A helical minibinder against CheW

A proline in a surface loop, flanked by a leucine and an asparagine, is the landmark of this site on the chemotaxis protein CheW from a Clostridia bacterium. Beside the loop lie strands bearing isoleucines, an aspartate and a histidine. The binder is a 69-residue helical protein. Every structure and every effect on binding described here comes from computation, and none was measured.

Target sequence: MEQFVVFKLGQEEYGLDILKVQEIIRPFKPVKLPNSPDYVLGIIDLREEIIPIIDLKRFLNLGSLAETEETRIIVLKQNEHALGILVDEVEEVLRIDQQKITSSGDFEHNLNKEFIYGIAKVEGRLIVLLDLATVI

Starting binder: METDKEKFRRLYEKAPGTLSEALAIFGIAALEKDGLTFEEYVELVREIFREEFGDRYDDFFEKLEEALQ

This is the structural model for those sequences.
Amino acid sequence: MEQFVVFKLGQEEYGLDILKVQEIIRPFKPVKLPNSPDYVLGIIDLREEIIPIIDLKRFLNLGSLAETEETRIIVLKQNEHALGILVDEVEEVLRIDQQKITSSGDFEHNLNKEFIYGIAKVEGRLIVLLDLATVI
Amino acid sequence: METDKEKFRRLYEKAPGTLSEALAIFGIAALEKDGLTFEEYVELVREIFREEFGDRYDDFFEKLEEALQ
């Protein structure tokens, strides 16, 4: 049984393995670096650690994020690397049985399958589970 | 003689941390799209950091230059 941080990009629900999530913070303005890709918002200084921040919606080709009071940065960490992702809203931590997670083969053809861990259907909700290890 | 592209890749390998990684990735993009050399790109970012953070990261940029010589 795995736990996922559930968040929104637009009206759709996504999840990330809680073991990869360092913390969730309110956004503050990143410092833009020259020639960064469009989906990179810049860097932030979080407790003397420089962390790149990406617009996850733009990175996944799902449009652009309009910042609201619900907007959050999820700080991911793997090994010694950190990455902040800007998301529309963070909803909850949810436990999902592995047997409820299926392959995404026909669901998100416009998403790169490299980033999809699986799809969970829980209580009528469709949650796309992401694996961003290759991004970190 | 080491190319600018090789310098950016060595940055990623020898100067660990997310700033080194960002410099390596975006520096390669700057070289390929705008012809900015390694030294030009690093100087631009150094100026941005001085404006945003003062001298807090001066040691990082000095160590970076030493590590890549």

The first variant combines Y41T and V45Q in the binder's third helix. Tyr41 rests against the target's Pro34 and hydrogen-bonds to its backbone, while Val45 only grazes target Leu33 and Pro34. Predicted binding is weaker, and no reliable binding arrangement emerges. Aromatic rings stack well on proline, so losing the tyrosine may matter, but the glutamine could share the blame.

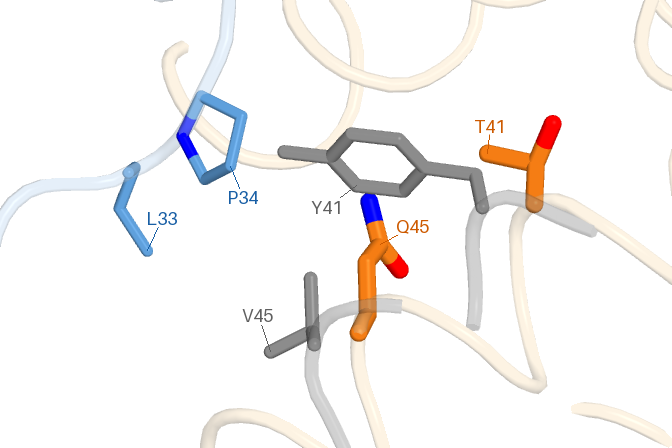
Y41T and V45Q beside target Leu33 and Pro34, with old side chains gray, new ones orange and target residues blue. Only one of the repeated predictions is pictured each time, with dashes for its possible hydrogen bonds; a bond that most other predictions lack is treated as absent in the text.

Next come E21F, A29H, L36V and L44K together. Glu21 hydrogen-bonds to target His81, Ala29 and Leu44 brush target Asn35 and Pro34 respectively, and Leu36 makes no lasting contact. This variant comes out ahead in the prediction and becomes the running best. Phe21 now lies against target His81 and Ile136, His29 covers Ser36 and Pro37, and Val36 skims Asn35. Lys44 leans on target Pro34 and hydrogen-bonds to Asn35. Broader coverage probably helps, though no single mutation can take the credit.

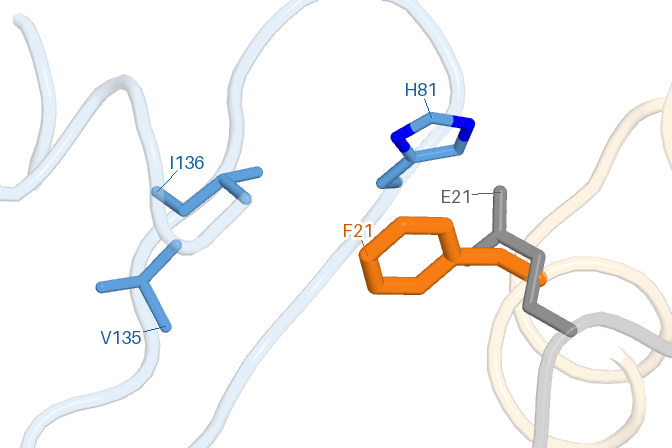
E21F near target His81, Val135 and Ile136.

D34E and Y57E alter binder Asp34, which hydrogen-bonds to target Asn35, and Tyr57, which hydrogen-bonds to target Asp45 and touches Ile50. The pair is expected to hurt greatly, and the complex cannot be modelled with confidence. Glu57 would bring negative charge toward the target's aspartate, while the longer Glu34 might overshoot the asparagine.

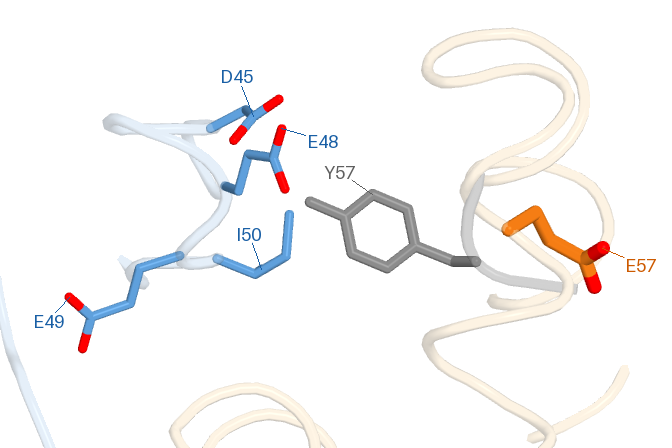
Y57E near target Asp45, Glu48, Glu49 and Ile50.

R56E reverses the charge of binder Arg56, the salt-bridge partner of target Asp45. The variant is inferior by the score and has no dependable pose. Attraction presumably turns into repulsion at this acidic patch.

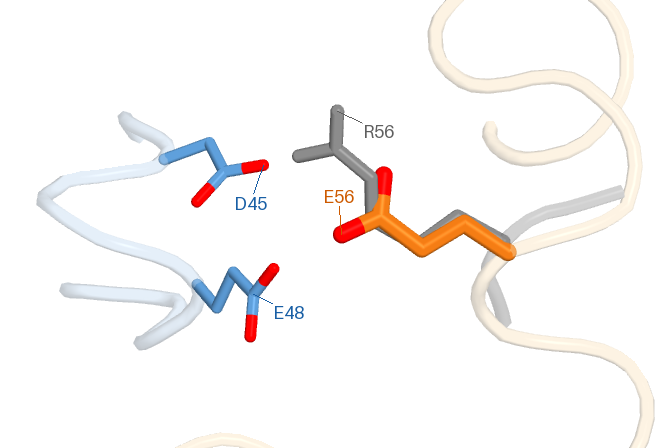
R56E with target Asp45 and Glu48.

E47A trims a third-helix glutamate that has no regular contact with the target. The prediction is essentially unchanged, and the mutation is not kept. Ala47 makes no steady contact either, suggesting that the long side chain contributes little here.

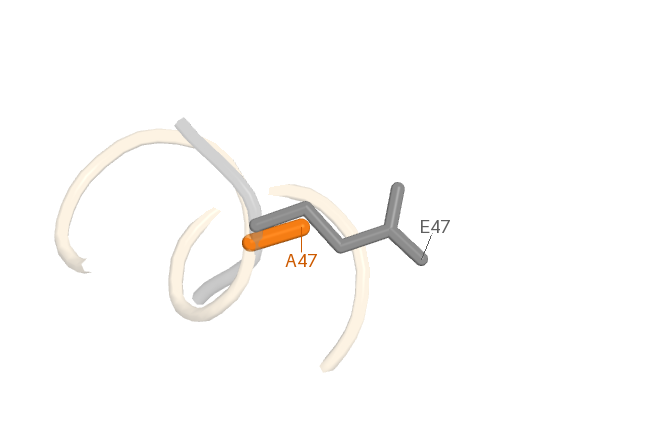
E47A, with no target residue close enough to draw.

In the second helix, F26L replaces a ring that touches target Leu33, Pro37, Val40 and Pro52. The variant is predicted to bind better and is carried forward. Leu26 retains only the contact with target Val40, and binder Tyr41 loses its hydrogen bond. The contacts do not explain the gain, although a smaller hydrophobic side chain may let the helix sit more comfortably.

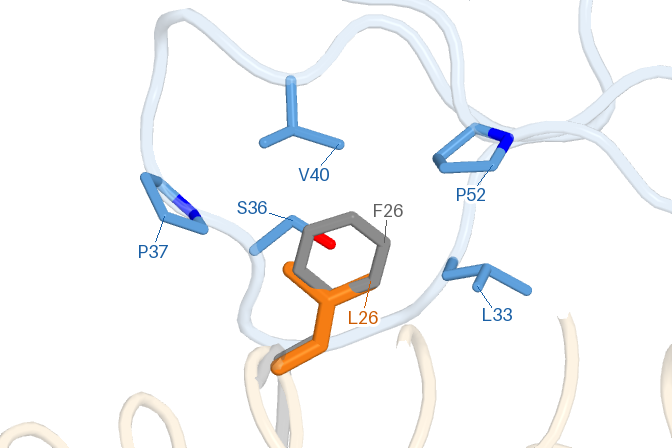
F26L among target Leu33, Ser36, Pro37, Val40 and Pro52.

Y41F and E52I change binder Tyr41, still against target Pro34, and Glu52, which rests on target Val31. This combination falls far behind in the prediction, without a convincing placement on the target. Isoleucine might seem a natural partner for valine, but its branched shape may fit less well than a flexible glutamate.

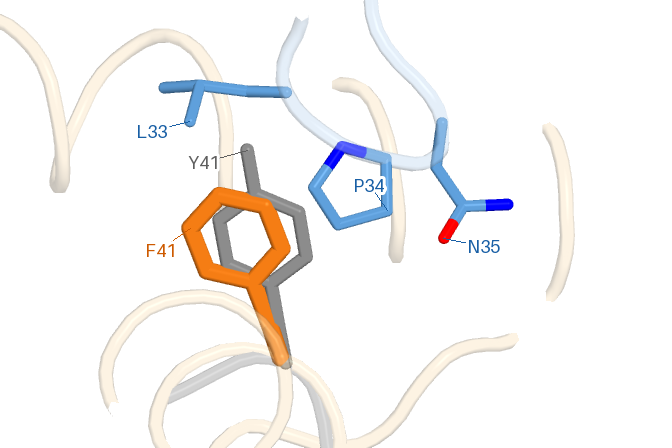
Y41F, one of the paired mutations, near target Leu33, Pro34 and Asn35.

Y41F alone removes just the hydroxyl from the ring on target Pro34. Predicted binding is weaker, so tyrosine stays. Phe41 still touches the proline, and the running best has no steady hydrogen bond here to lose, so the contacts leave the cause open. The larger drop in the previous variant suggests that E52I adds a cost of its own.

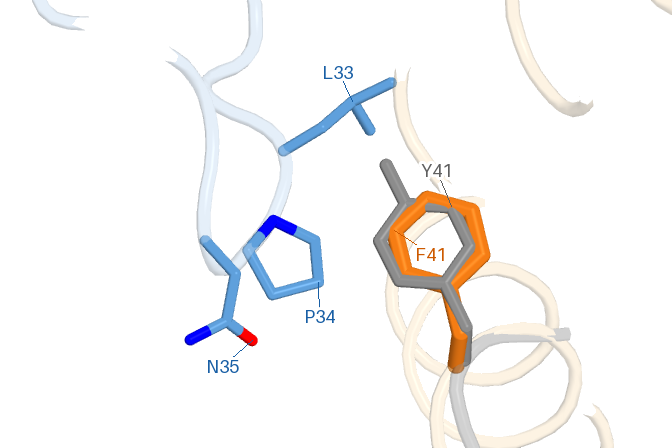
Y41F beside target Leu33, Pro34 and Asn35.

I48G removes another binder side chain that presses on target Pro34. It is expected to hurt severely, and no trustworthy pose remains. Glycine offers no side chain to cover the proline and tends to destabilize a helix, and either effect could be responsible.

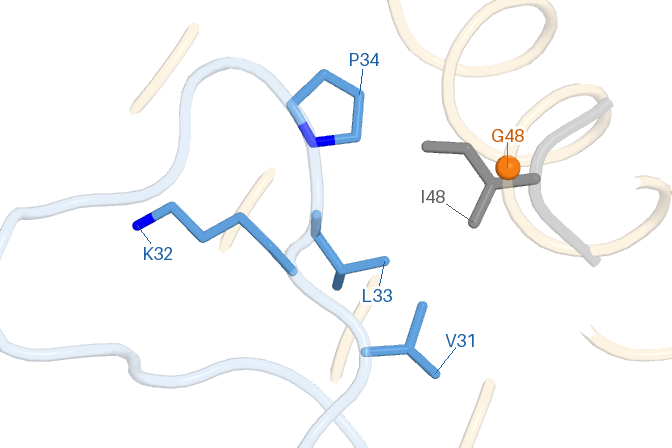
I48G facing target Val31, Lys32, Leu33 and Pro34.

The following variant carries T18M, L19Y, V45F and I48Y. Binder Thr18 touches target Pro52 and Ala82 and hydrogen-bonds to the latter's backbone, Leu19 meets target Ile50, and Val45 and Ile48 lie on target Pro34. By the score it is greatly inferior, and its position on the target is uncertain. Every replacement is larger, so crowding is plausible, though it cannot be assigned to one position.

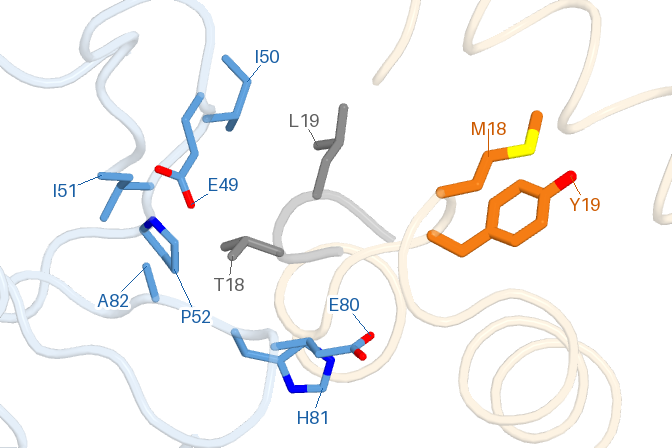
T18M and L19Y, laid onto the earlier design's pose, near target Ile50, Pro52, His81 and Ala82.

S20G is then paired with E47A, and neither original residue touches the target consistently. The variant comes out ahead in the prediction, and both mutations are kept. The new residues make no steady contact themselves, but binder Phe21 gains target Pro52 as Thr18 loses it, and binder Ile48 reaches target Leu33. Since E47A alone was neutral in an earlier design, Gly20 is the likelier contributor, perhaps by letting the second helix settle differently.

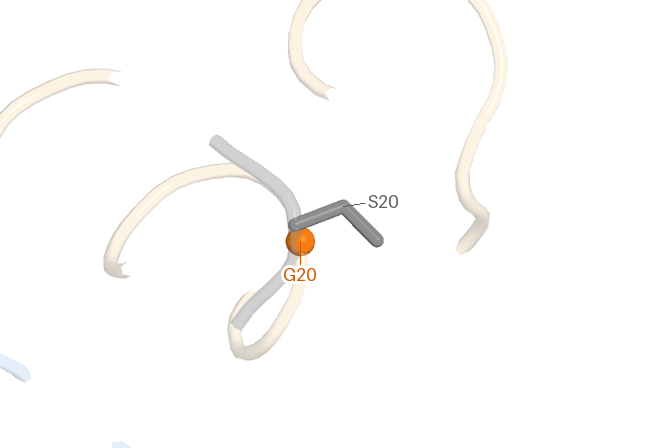
S20G, with no target residue near enough to show.

E66K reverses a charge in the fourth helix, at a position with no steady target contact. Predicted binding is stronger, making this the running best. Lys66 also stays off the interface, yet binder Tyr12 gains hydrogen bonds with target His81 and the backbone of Ile136, and Phe21 reaches target Ala82. The effect looks indirect, possibly because a less negative binder suits the acidic residues around the site.

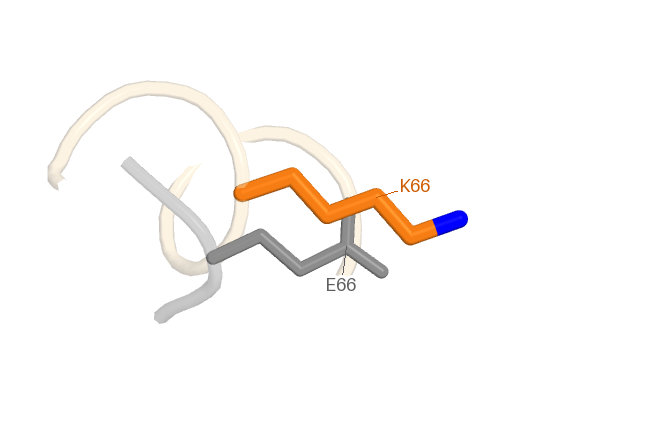
E66K, with no target residue within drawing range.

H29E and I48W replace binder His29, on target Ser36 and Pro37, and binder Ile48, on target Leu33 and Pro34. The variant is predicted to bind much worse and finds no well-defined pose. Tryptophan may be too bulky against the loop, and glutamate lacks a ring to lay on the proline, but the effects are not separated.

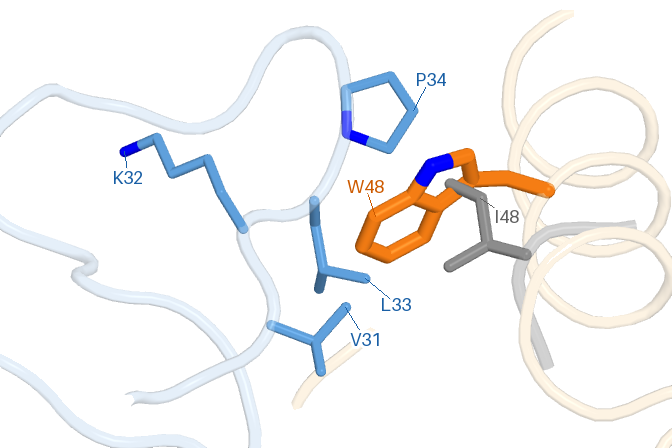
I48W near target Val31, Lys32, Leu33 and Pro34.

A30K lengthens the small binder residue lying against target Asn35. The prediction puts it far behind. Lys30 keeps that contact and Leu26 picks up target Leu33 and Ser36, but Tyr12 loses its hydrogen bonds and Phe21 leaves target Ala82. A long side chain here may nudge the binder out of place.

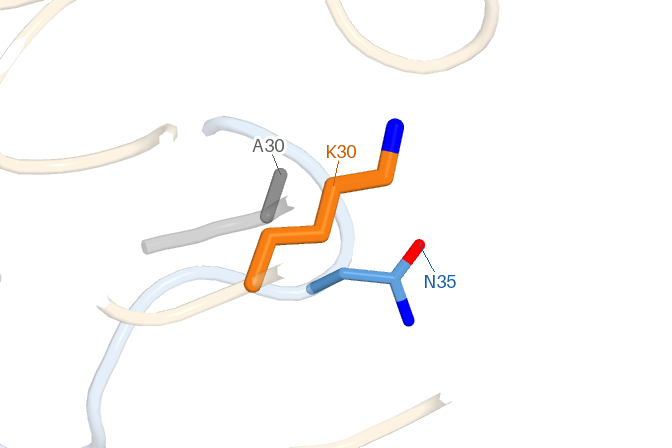
A30K next to target Asn35.

F53L shrinks the third-helix ring that covers target Ile43, Asp45 and Ile50. Predicted binding is much weaker. Leu53 scarcely reaches those residues, and binder Tyr12 loses its hydrogen bonds while Thr18 shifts its own from target Ile50 to Ala82. Leucine is hydrophobic but apparently too short to fill this space.

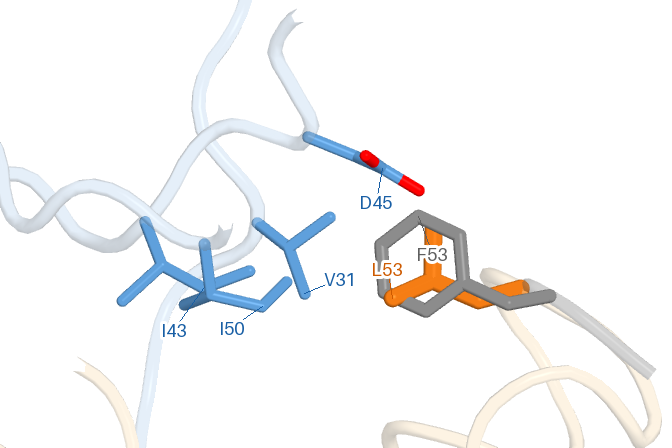
F53L facing target Val31, Ile43, Asp45 and Ile50.

L64A shortens a fourth-helix leucine with no lasting target contact. It is expected to hurt considerably. Ala64 remains off the interface, yet the same changes appear at binder Tyr12 and Thr18. The leucine may support the binder's own core and thereby position the helices that do touch the target.

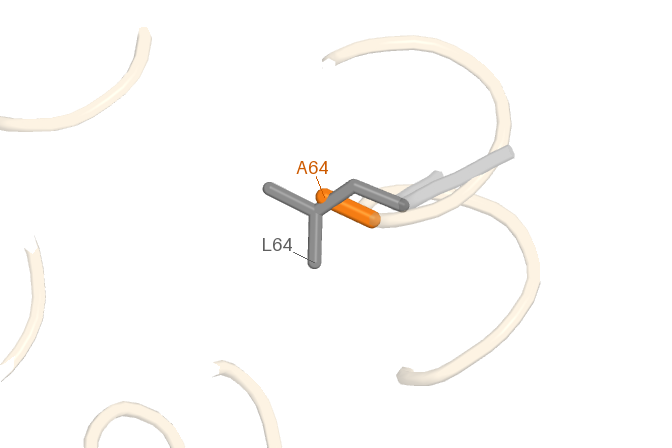
L64A, with no target residue close enough to appear.

D4S changes an aspartate near the start of the first helix, also without a steady target contact. The variant is inferior by the score. Ser4 gains no contact, and the hydrogen bonds of Tyr12 and Thr18 change as before. Aspartate can stabilize the beginning of a helix, although the contacts give no direct explanation.

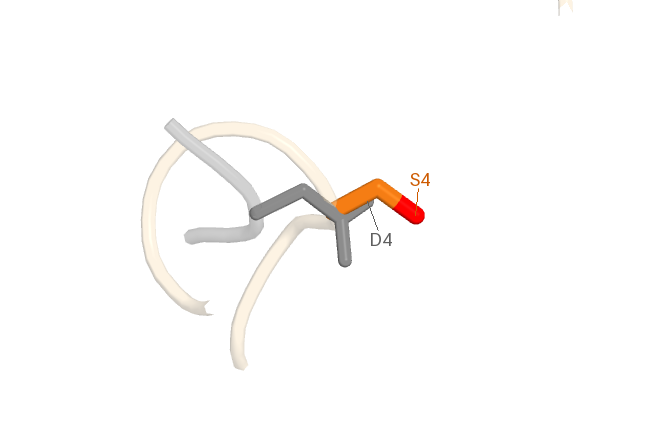
D4S, with no target residue nearby to draw.

H29I exchanges the binder's histidine on target Ser36 and Pro37 for a branched hydrophobic residue. It is predicted to bind far worse. Ile29 holds on to target Pro37 but misses Ser36, and the same pattern recurs at Tyr12 and Thr18. A flat, partly polar ring seems to suit this loop better, consistent with the earlier variants that changed this position.

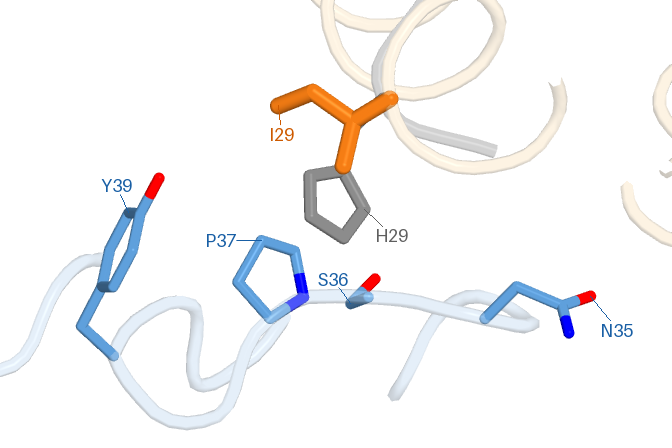
H29I beside target Asn35, Ser36, Pro37 and Tyr39.

The best design overall carries E21F, A29H, L36V, L44K, F26L, S20G, E47A and E66K. It is predicted to bind far better than the starting binder, and its interface is modelled with confidence.

Final binder: METDKEKFRRLYEKAPGTLGFALAILGIHALEKDGVTFEEYVEKVRAIFREEFGDRYDDFFEKLEKALQ

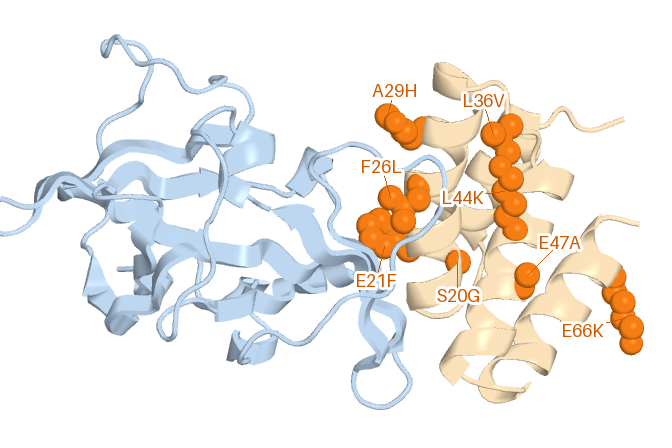
The whole final complex, with the target pale blue, the binder pale orange and side chains that differ from the start as orange spheres.

The predictions favor a binder that wraps the target's Leu33 and Pro34 with a tyrosine at binder position 41 and a medium-sized hydrophobic residue such as isoleucine at 48. Further along that loop, they prefer histidine at binder position 29, a small residue at 30 and leucine over phenylalanine at 26. Binder Asp34 and Lys44 supply hydrogen bonds to target Asn35, though neither was tested alone.

On the strands, the predictions favor an aromatic ring at binder position 53 over target Ile43 and Ile50, and a positive charge at 56 facing target Asp45, with binder Tyr57 alongside. In the final model, binder Thr18 bonds to the backbone of target Ile50, while Tyr12 and Phe21 cover target His81 and Ile136. Away from the interface, binder Asp4, Gly20, Leu64 and Lys66 appear worth keeping. The changes to avoid are placing acids opposite the target's Asp45, enlarging several contact residues at once, and trimming side chains that fill the interface or may support the fold.